# Antibody Fv against a Bacteroides KilA-N domain protein

Target: MAELRILDFNGTQVSFVVGGRTVLVCVSELSKSLTKAQQPSRWLATKQAKELIRQISQMKRIQVESLVNVRHGGVINGTWMYAEVAVAYAKWLSPEIGKNCSEGIKEVIGVKTSK

Starting design (H: heavy, L: light, each numbered sequentially; target residues have no prefix): VH: DVQLQESGPSLVKPSQTLSLTCSVTGDSINNIPVSWIRKFPGNRLEYMGYVFTPEIVFYNPSLKSRISITRDTSKNQYYLDLNSVTTEDTATYYCANEGYDYWGQGTLVTVSA VL: DIVLTQSPATLSVTPGNSVSLSCRASQSVGKYLHWYQQKSHESPRLLIKYATTRESGIPSRFSGSGSGTDFTLSINSVETEDFGMYFCQQLSHTLETFGGGTKLEIK

Predicted starting complex, target first:
């Protein structure tokens, strides 16, 4: 059953969508007060991001279209990334944002994904 | 121009599965997320569900045990399955894009013995 | 669920007069409220998005106001093609909901 979770990191709200084993992070919320050069589209254009996305797509058998999604309208507006992709983007922004993203993912799935 | 069109049977017997198709033209369904909405006799509108990603679908909780929404990118279509229908499922069924500025024409489905 | 209560249920008006339609939410929806017109045998037509923004191609006699829980759709100088049903919709929650509608009819 799909669920929207919103976590607060020092006044910055970050949204997560959880469905089964899949978690997506609204990464545009991570970058909303940052520069144009730090926006998701700039990272996605890099060779490093493209290679990572291709690797994740192959290893997990997940279509590239499911790894990065742009949505408009309502409470789900924003750029959404699959958890592993989101963490890589967040770390590219800064160590602190990377930590918050990783902790948020663990919190929203910690009950279901501990093995 | 983006266009949406619903298709499927107009009559379904109780206890059967209602299956509808939303065909999208003018853009890829990767760029056109679709919601399903139905309108009952008496003009009540009900949101049914929304495909967020291929793996994640938001469903109306009142339908959660009976509903399945899927898609096929190669055919540029979304699909609605509603199991175990009753006469209370008689309605006009619509698909609409996430901006709600494009709606299909609607298809009336009657559930009757 | 967020309940949207529209009032009045039916509004009779002589063409040329102005009307206001109310939509009240059971909890705040911010600005995440849309207004629709639906005539018999037609699909809903988006009039106003995000409480106040008129959709492209919608006549300027339609306007929306409000935020939070209280919303109004105003129609200045009602024309004969304006008669039909009007619905509000909230999009502030992943379970979207619609109001029960207001029927605008000729007096």
């Amino acid at each position: 059953m799909a669920e929207l979770r919103i976590l607060d990191f020092n006044g910055t709200q970050v949204s997560f969508v959880v469905g089964g084993r899949t978690v997506l992070v609204c990464v545009s919320e991570l970058s909303k007060s940052l520069t144009k050069a730090q926006q998701p589209s700039r990272w996605l254009a890099t060779k490093q991001a493209k290679e990572l996305i291709r690797q994740i797509s192959q290893m997990k058998r997940i279509q590239v279209e499911s790894l990065v999604n742009v949505r408009h309208g309502g409470v789900i507006n924003g750029t959404w990334m699959y958890a592993e992709v989101a963490v890589a983007y967040a770390k590219w922004l800064s160590p602190e944002i990377g930590k918050n993203c990783s902790e948020g993912i663990k919190e929203v799935i910690g009950v279901k994904t501990s093995k | 121009d983006v266009q949406l069109q619903e298709s499927g049977p107009s009559l379904v017997k109780p206890s059967q599965t209602l299956s509808l198709t939303c065909s999208v033209t003018g853009d890829s369904i990767n760029n056109i997320p679709v919601s399903w909405i139905r309108k009952f006799p008496g003009n009540r509108l009900e949101y049914m569900g929304y495909v967020f990603t291929p793996e994640i679908v938001f469903y109306n909780p009142s339908l959660k045990s009976r509903i399945s929404i899927t898609r096929d990118t190669s055919k540029n279509q979304y699909y609605l399955d509603l199991n175990s229908v009753t006469t209370e499922d008689t309605a006009t069924y619509y698909c609409a894009n996430e901006g709600y500025d494009y709606w299909g024409q609607g298809t009336l489905v009657t559930v009757s013995a | 669920d967020i309940v949207l209560t529209q009032s009045p249920a039916t509004l009779s008006v002589t063409p040329g007069n102005s009307v206001s339609l109310s939509c009240r939410a059971s909890q705040s929806v911010g600005k995440y409220l849309h207004w629709y017109q639906q005539k018999s045998h037609e699909s809903p037509r988006l009039l106003i998005k995000y409480a106040t923004t008129r959709e492209s191609g919608i006549p300027s006699r339609f306007s929306g106001s409000g935020s939070g829980t209280d919303f109004t759709l105003s129609i200045n100088s009602v024309e004969t093609e304006d008669f039909g049903m009007y619905f509000c919709q909230q999009l502030s929650h992943t379970l979207e909901t619609f109001g029960g509608g207001t029927k605008l009819e000729i007096k």

Structures and binding effects are model predictions, and experiments could show otherwise.

## CDR-H1 and CDR-L3

Trial 1 makes H:P33Y, L:H93T and L:E96Y. The proline rests on R71, the histidine grazes V75, and the glutamate has no steady partner. The predicted grip on the target tightens greatly, and this becomes the working design. H:Y33 lies against R71 and hydrogen-bonds to N69, L:T93 still grazes V75, and L:Y96 brushes the G73–I76 loop. H:E98 gains a salt bridge to R71, while H:Y50 loses its hydrogen bond there. Tyrosine plausibly suits both arginine and the uncharged loop, though no mutation is isolated.

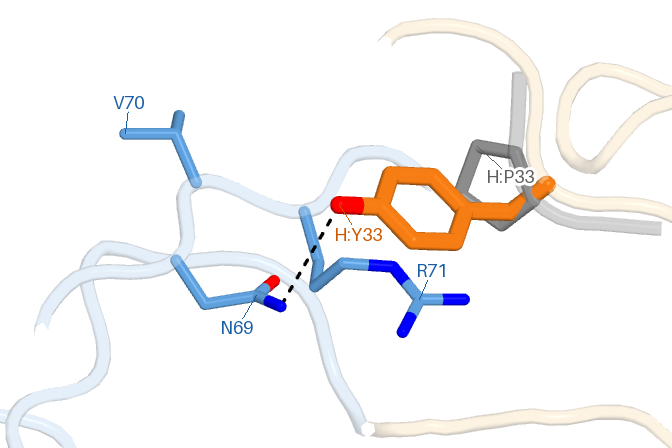
H:P33Y beside N69, V70 and R71, with the old side chain gray, the new one orange and the target blue. Throughout, dashed lines are the polar contacts of just the one model drawn; the text counts only contacts that most of the models share.

## CDR-H2 and nearby loops

Trial 2 pairs H:I56V with L:S92M. The isoleucine covers V17, G19 and T22; the serine skims V75. Should these be adopted, the target is expected to be held more weakly. The methionine also only skims V75, while the shorter valine loses V17, a likely cost in hydrophobic contact.

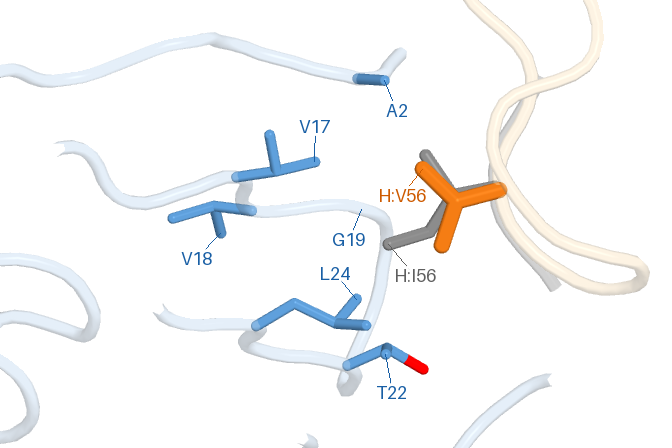
H:I56V with V17, G19 and T22.

Trial 3 repeats that pair and adds H:I32V, at a position with no steady target contact. This variant underperforms the working design in predicted binding. H:V32 also stays clear, and H:V56 retains only T22, again suggesting that valine is too short.

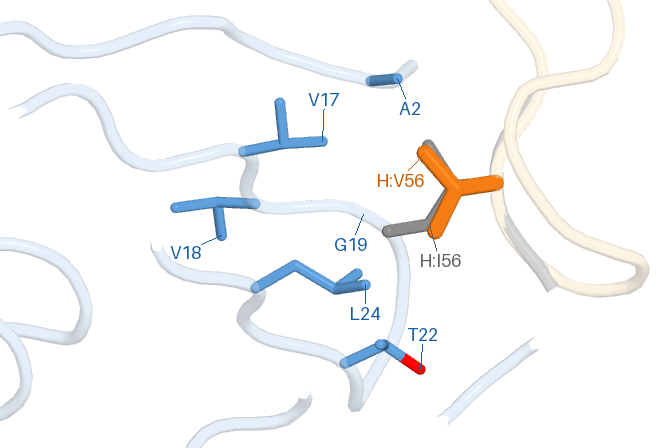
H:I56V near V17, G19, T22 and L24.

Trial 4 combines H:V57A with L:S92M, whose original residues lightly touch A2 and V75, respectively. The modelled grip tightens, and both mutations join the working design. Their own contacts remain marginal and do not explain the gain, although L:Y96 settles against G74. Since L:S92M appears here too, H:I56V is the likelier liability in trials 2 and 3.

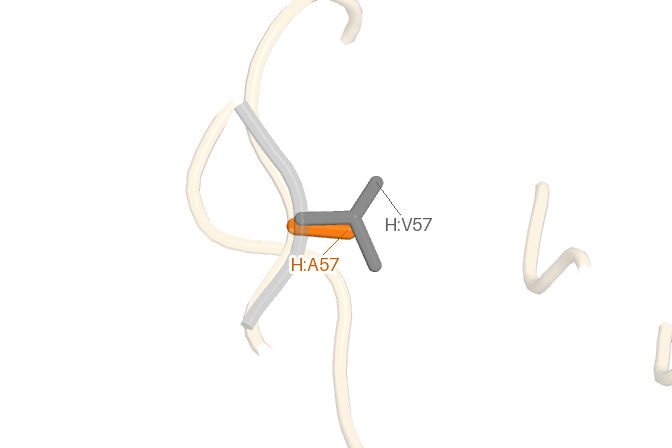
H:V57A, with no target residue close enough to draw.

Trial 5 makes H:Y33F, H:A57V and H:F58L. H:Y33 rests on R71, H:A57 grazes A2, and H:F58 covers A2, E3 and V17. With these in place, the target is predicted to be held far more weakly. No reliable bound structure emerges, so contacts cannot apportion the loss among the missing hydroxyl, the restored valine and the missing ring.

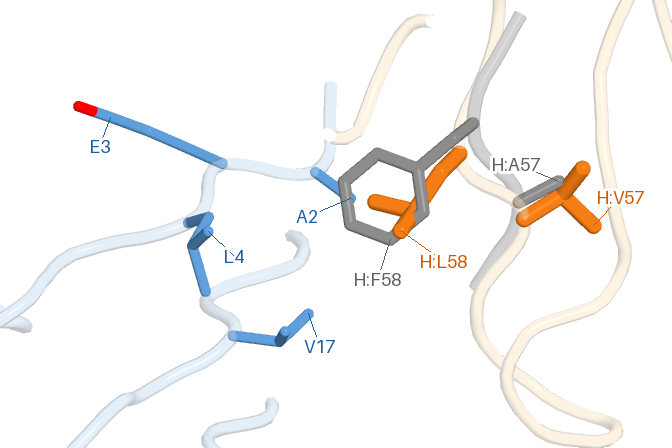
H:F58L and H:A57V near A2, E3, L4 and V17.

## Around R71 and H72

Trial 6 makes H:N30L, H:E98P and L:Y96I. The asparagine brushes E65, the glutamate forms a salt bridge to R71 and a hydrogen bond to the H72 backbone, and the tyrosine lies on G74 and V75. The variant falls far short of the working design in computed binding. Its placement is uncertain, but proline can supply neither of the glutamate's side-chain bonds, which may contribute.

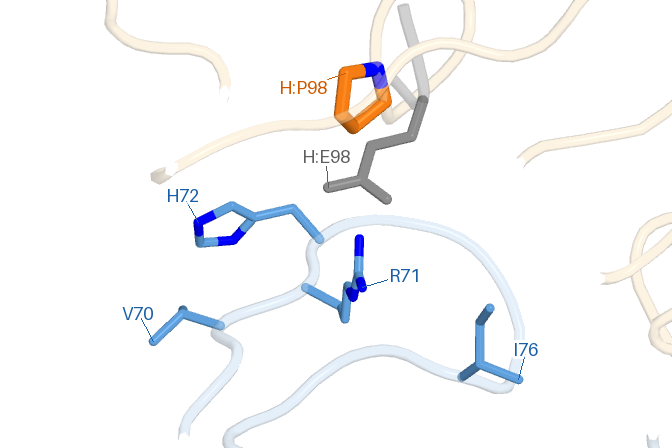
H:E98P beside R71 and H72.

Trial 7 makes H:Y33S, H:F52W and H:E98D. All three original residues meet R71, and H:F52 also nestles among V17, L24, I76 and W80. The predicted grip loosens sharply. Serine hydrogen-bonds to R71 and tryptophan keeps the hydrophobic neighbors, but the backbone hydrogen bonds from H:V51 and position H:52 to R71 disappear. Aspartate keeps H72 and loses the salt bridge. Weaker anchoring of R71 is a plausible cause.

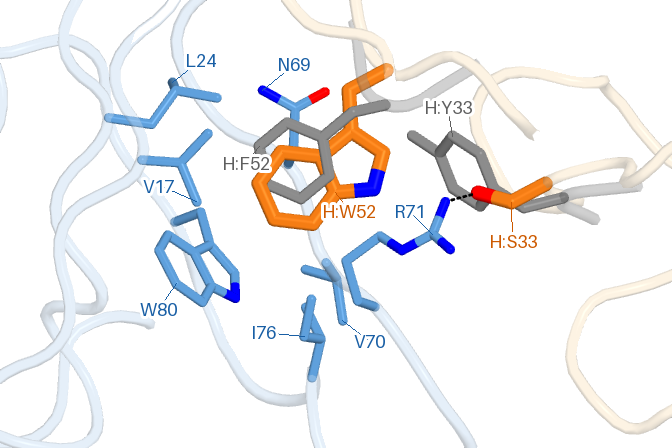
H:F52W and H:Y33S with V17, L24, R71, I76 and W80.

Trial 8 makes H:Y33L, H:P54V and H:E98D. The tyrosine and glutamate flank R71, and the proline sits on the helical residues E65 and S66. Adopting these is expected to weaken the hold. Leucine still meets R71, but valine makes only glancing contacts, and the binder's own H:R71 comes near the target's R71, bringing like charges together. Aspartate again misses the salt bridge, probably because it is a carbon shorter.

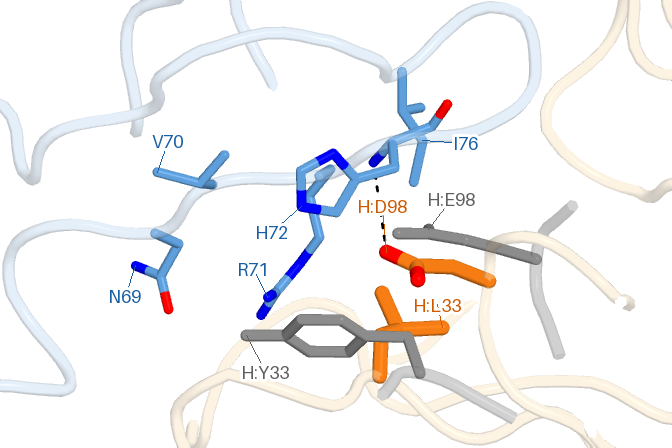
H:E98D and H:Y33L around R71 and H72.

Trial 9 pairs H:Y33L with H:Y50F, replacing tyrosines that rest on R71 and I76, respectively. This design trails the working design in modelled binding. Both contacts survive, though L:Y96 slips off G74. The contacts say little about why; the tyrosines may help position neighboring loops.

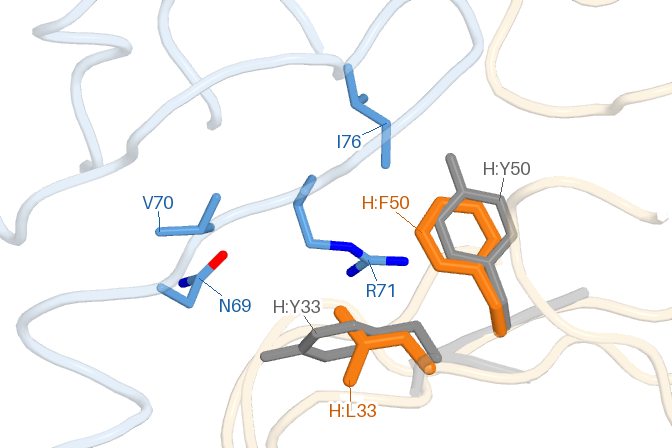
H:Y33L and H:Y50F with N69, R71 and I76.

Trial 10 makes H:T53Y, H:E98W and L:T93R. H:T53 fits against L24 and S66, H:E98 engages R71 and H72, and L:T93 skims V75. The computed grip loosens greatly. The model cannot place this binder with confidence; crowding by larger side chains and removal of the acid are possible causes.

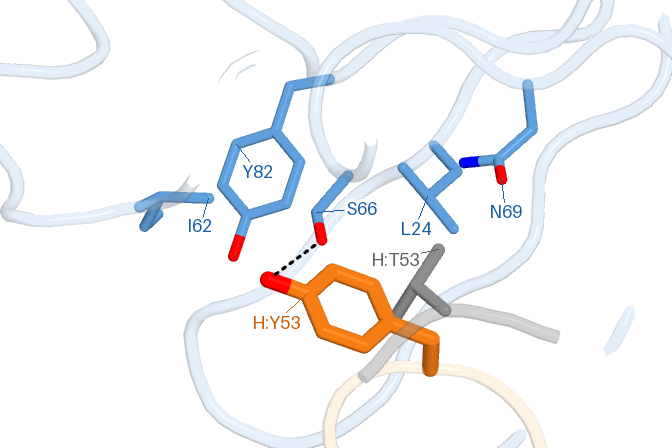
H:T53Y near L24, I62, S66, N69 and Y82.

## The G73–I76 loop and adjoining surface

Trial 11 pairs H:Y50F with L:L91E. The tyrosine touches I76, while the leucine lies on G74 and shares a backbone hydrogen bond with V75. Should both be adopted, the predicted hold is much weaker. These contacts persist, but L:Y96 again leaves G74. The drop exceeds that of trial 9, which shares H:Y50F, perhaps because a charge is costly to bury against this loop.

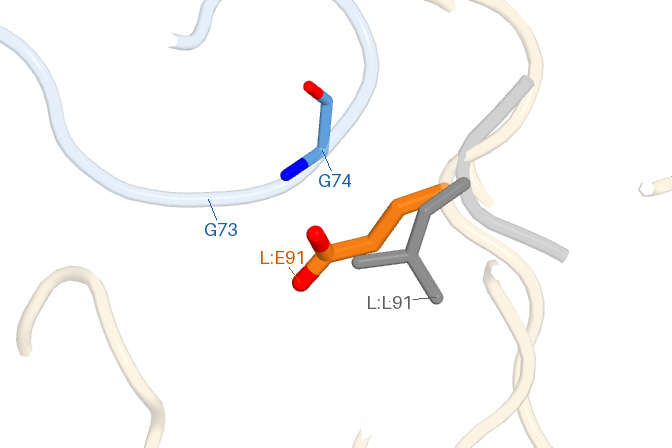
L:L91E beside G73 and G74.

Trial 12 pairs H:Y50V with H:F58M. The original rings cover I76 and the A2, E3 and V17 patch, respectively. The variant greatly underperforms the working design in predicted binding. Valine only brushes R71, and methionine keeps V17 but trades A2 and E3 for I76. CDR-H2 also loses contacts with E65 and S66, suggesting that the rings help seat the whole loop.

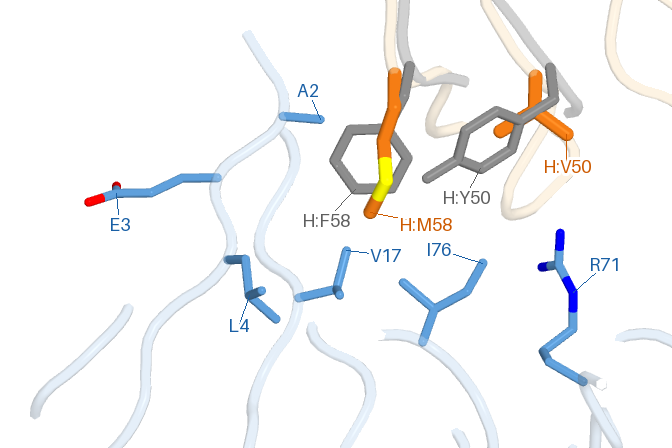
H:F58M and H:Y50V with A2, E3, V17, R71 and I76.

Trial 13 makes H:Y33Q and L:Y96N, replacing one tyrosine on R71 and another on G74 and V75. The modelled grip loosens markedly. Glutamine still reaches R71, but asparagine finds no steady partner. Polar amides seem poor substitutes for these broad rings.

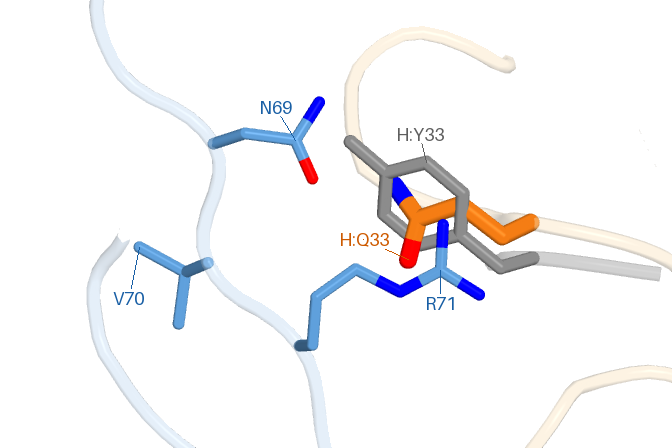
H:Y33Q beside N69, V70 and R71.

Trial 14 pairs H:I56V with L:Y96S. The isoleucine spans V17, G19 and T22, and the tyrosine covers G74 and V75. With these adopted, a weaker hold is expected. Valine again gives up V17 and serine makes no lasting contact, so both probably lack the reach needed.

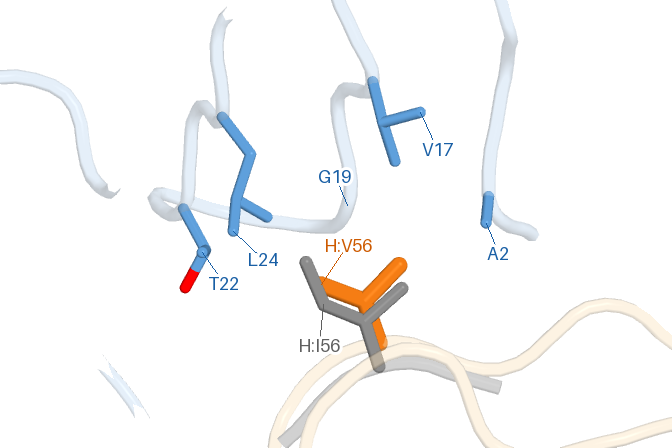
H:I56V near A2, V17, G19 and T22.

Trial 15 makes L:L91F and L:T93D. The leucine meets G74 and bonds to the V75 backbone; the threonine grazes V75. This variant falls behind the working design in predicted binding. Aspartate remains peripheral and phenylalanine lies on G73 and G74, but the V75 bond is gone, as is a hydrogen bond from L:Y50 to the G74 backbone. The bulkier ring may push the target loop away.

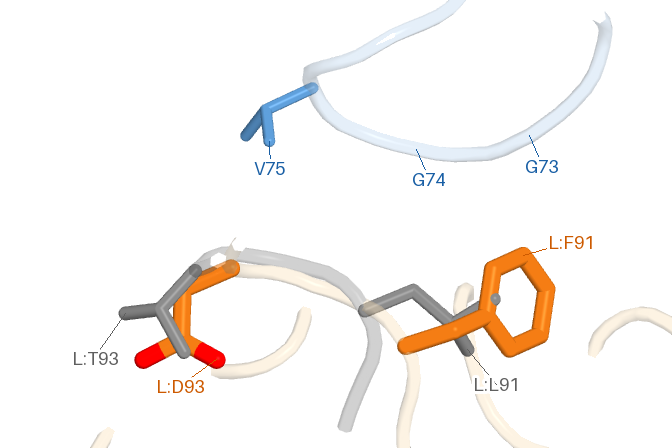
L:L91F and L:T93D beside G73, G74 and V75.

## The whole interface

The best design comes from trial 4 and carries H:P33Y, H:V57A, L:S92M, L:H93T and L:E96Y. It has a confidently modelled interface and is predicted to bind far better than the start.

Final design: VH: DVQLQESGPSLVKPSQTLSLTCSVTGDSINNIYVSWIRKFPGNRLEYMGYVFTPEIAFYNPSLKSRISITRDTSKNQYYLDLNSVTTEDTATYYCANEGYDYWGQGTLVTVSA VL: DIVLTQSPATLSVTPGNSVSLSCRASQSVGKYLHWYQQKSHESPRLLIKYATTRESGIPSRFSGSGSGTDFTLSINSVETEDFGMYFCQQLMTTLYTFGGGTKLEIK

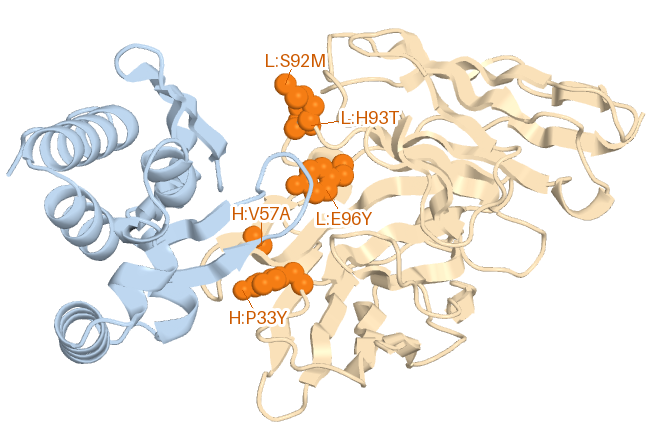
The final complex, with the target pale blue, the binder pale orange and the changed side chains as orange spheres.

The predictions favor surrounding R71 with tyrosine at H:33, a full-length glutamate at H:98, and backbone hydrogen bonds from H:V51 and H:F52. On the neighboring hydrophobic surface they favor phenylalanine at H:52 and H:58, isoleucine at H:56 to reach V17, and tyrosine at H:50 against I76. Compact H:T53 and H:P54 fit beside S66, while G74 and V75 suit leucine at L:91 and tyrosine at L:96.

Because mutations come in groups, each preference is an inference. Together they argue against shortening or removing the H:98 acid, trimming H:I56, replacing the interface rings with smaller side chains, and putting charge or extra bulk at L:91.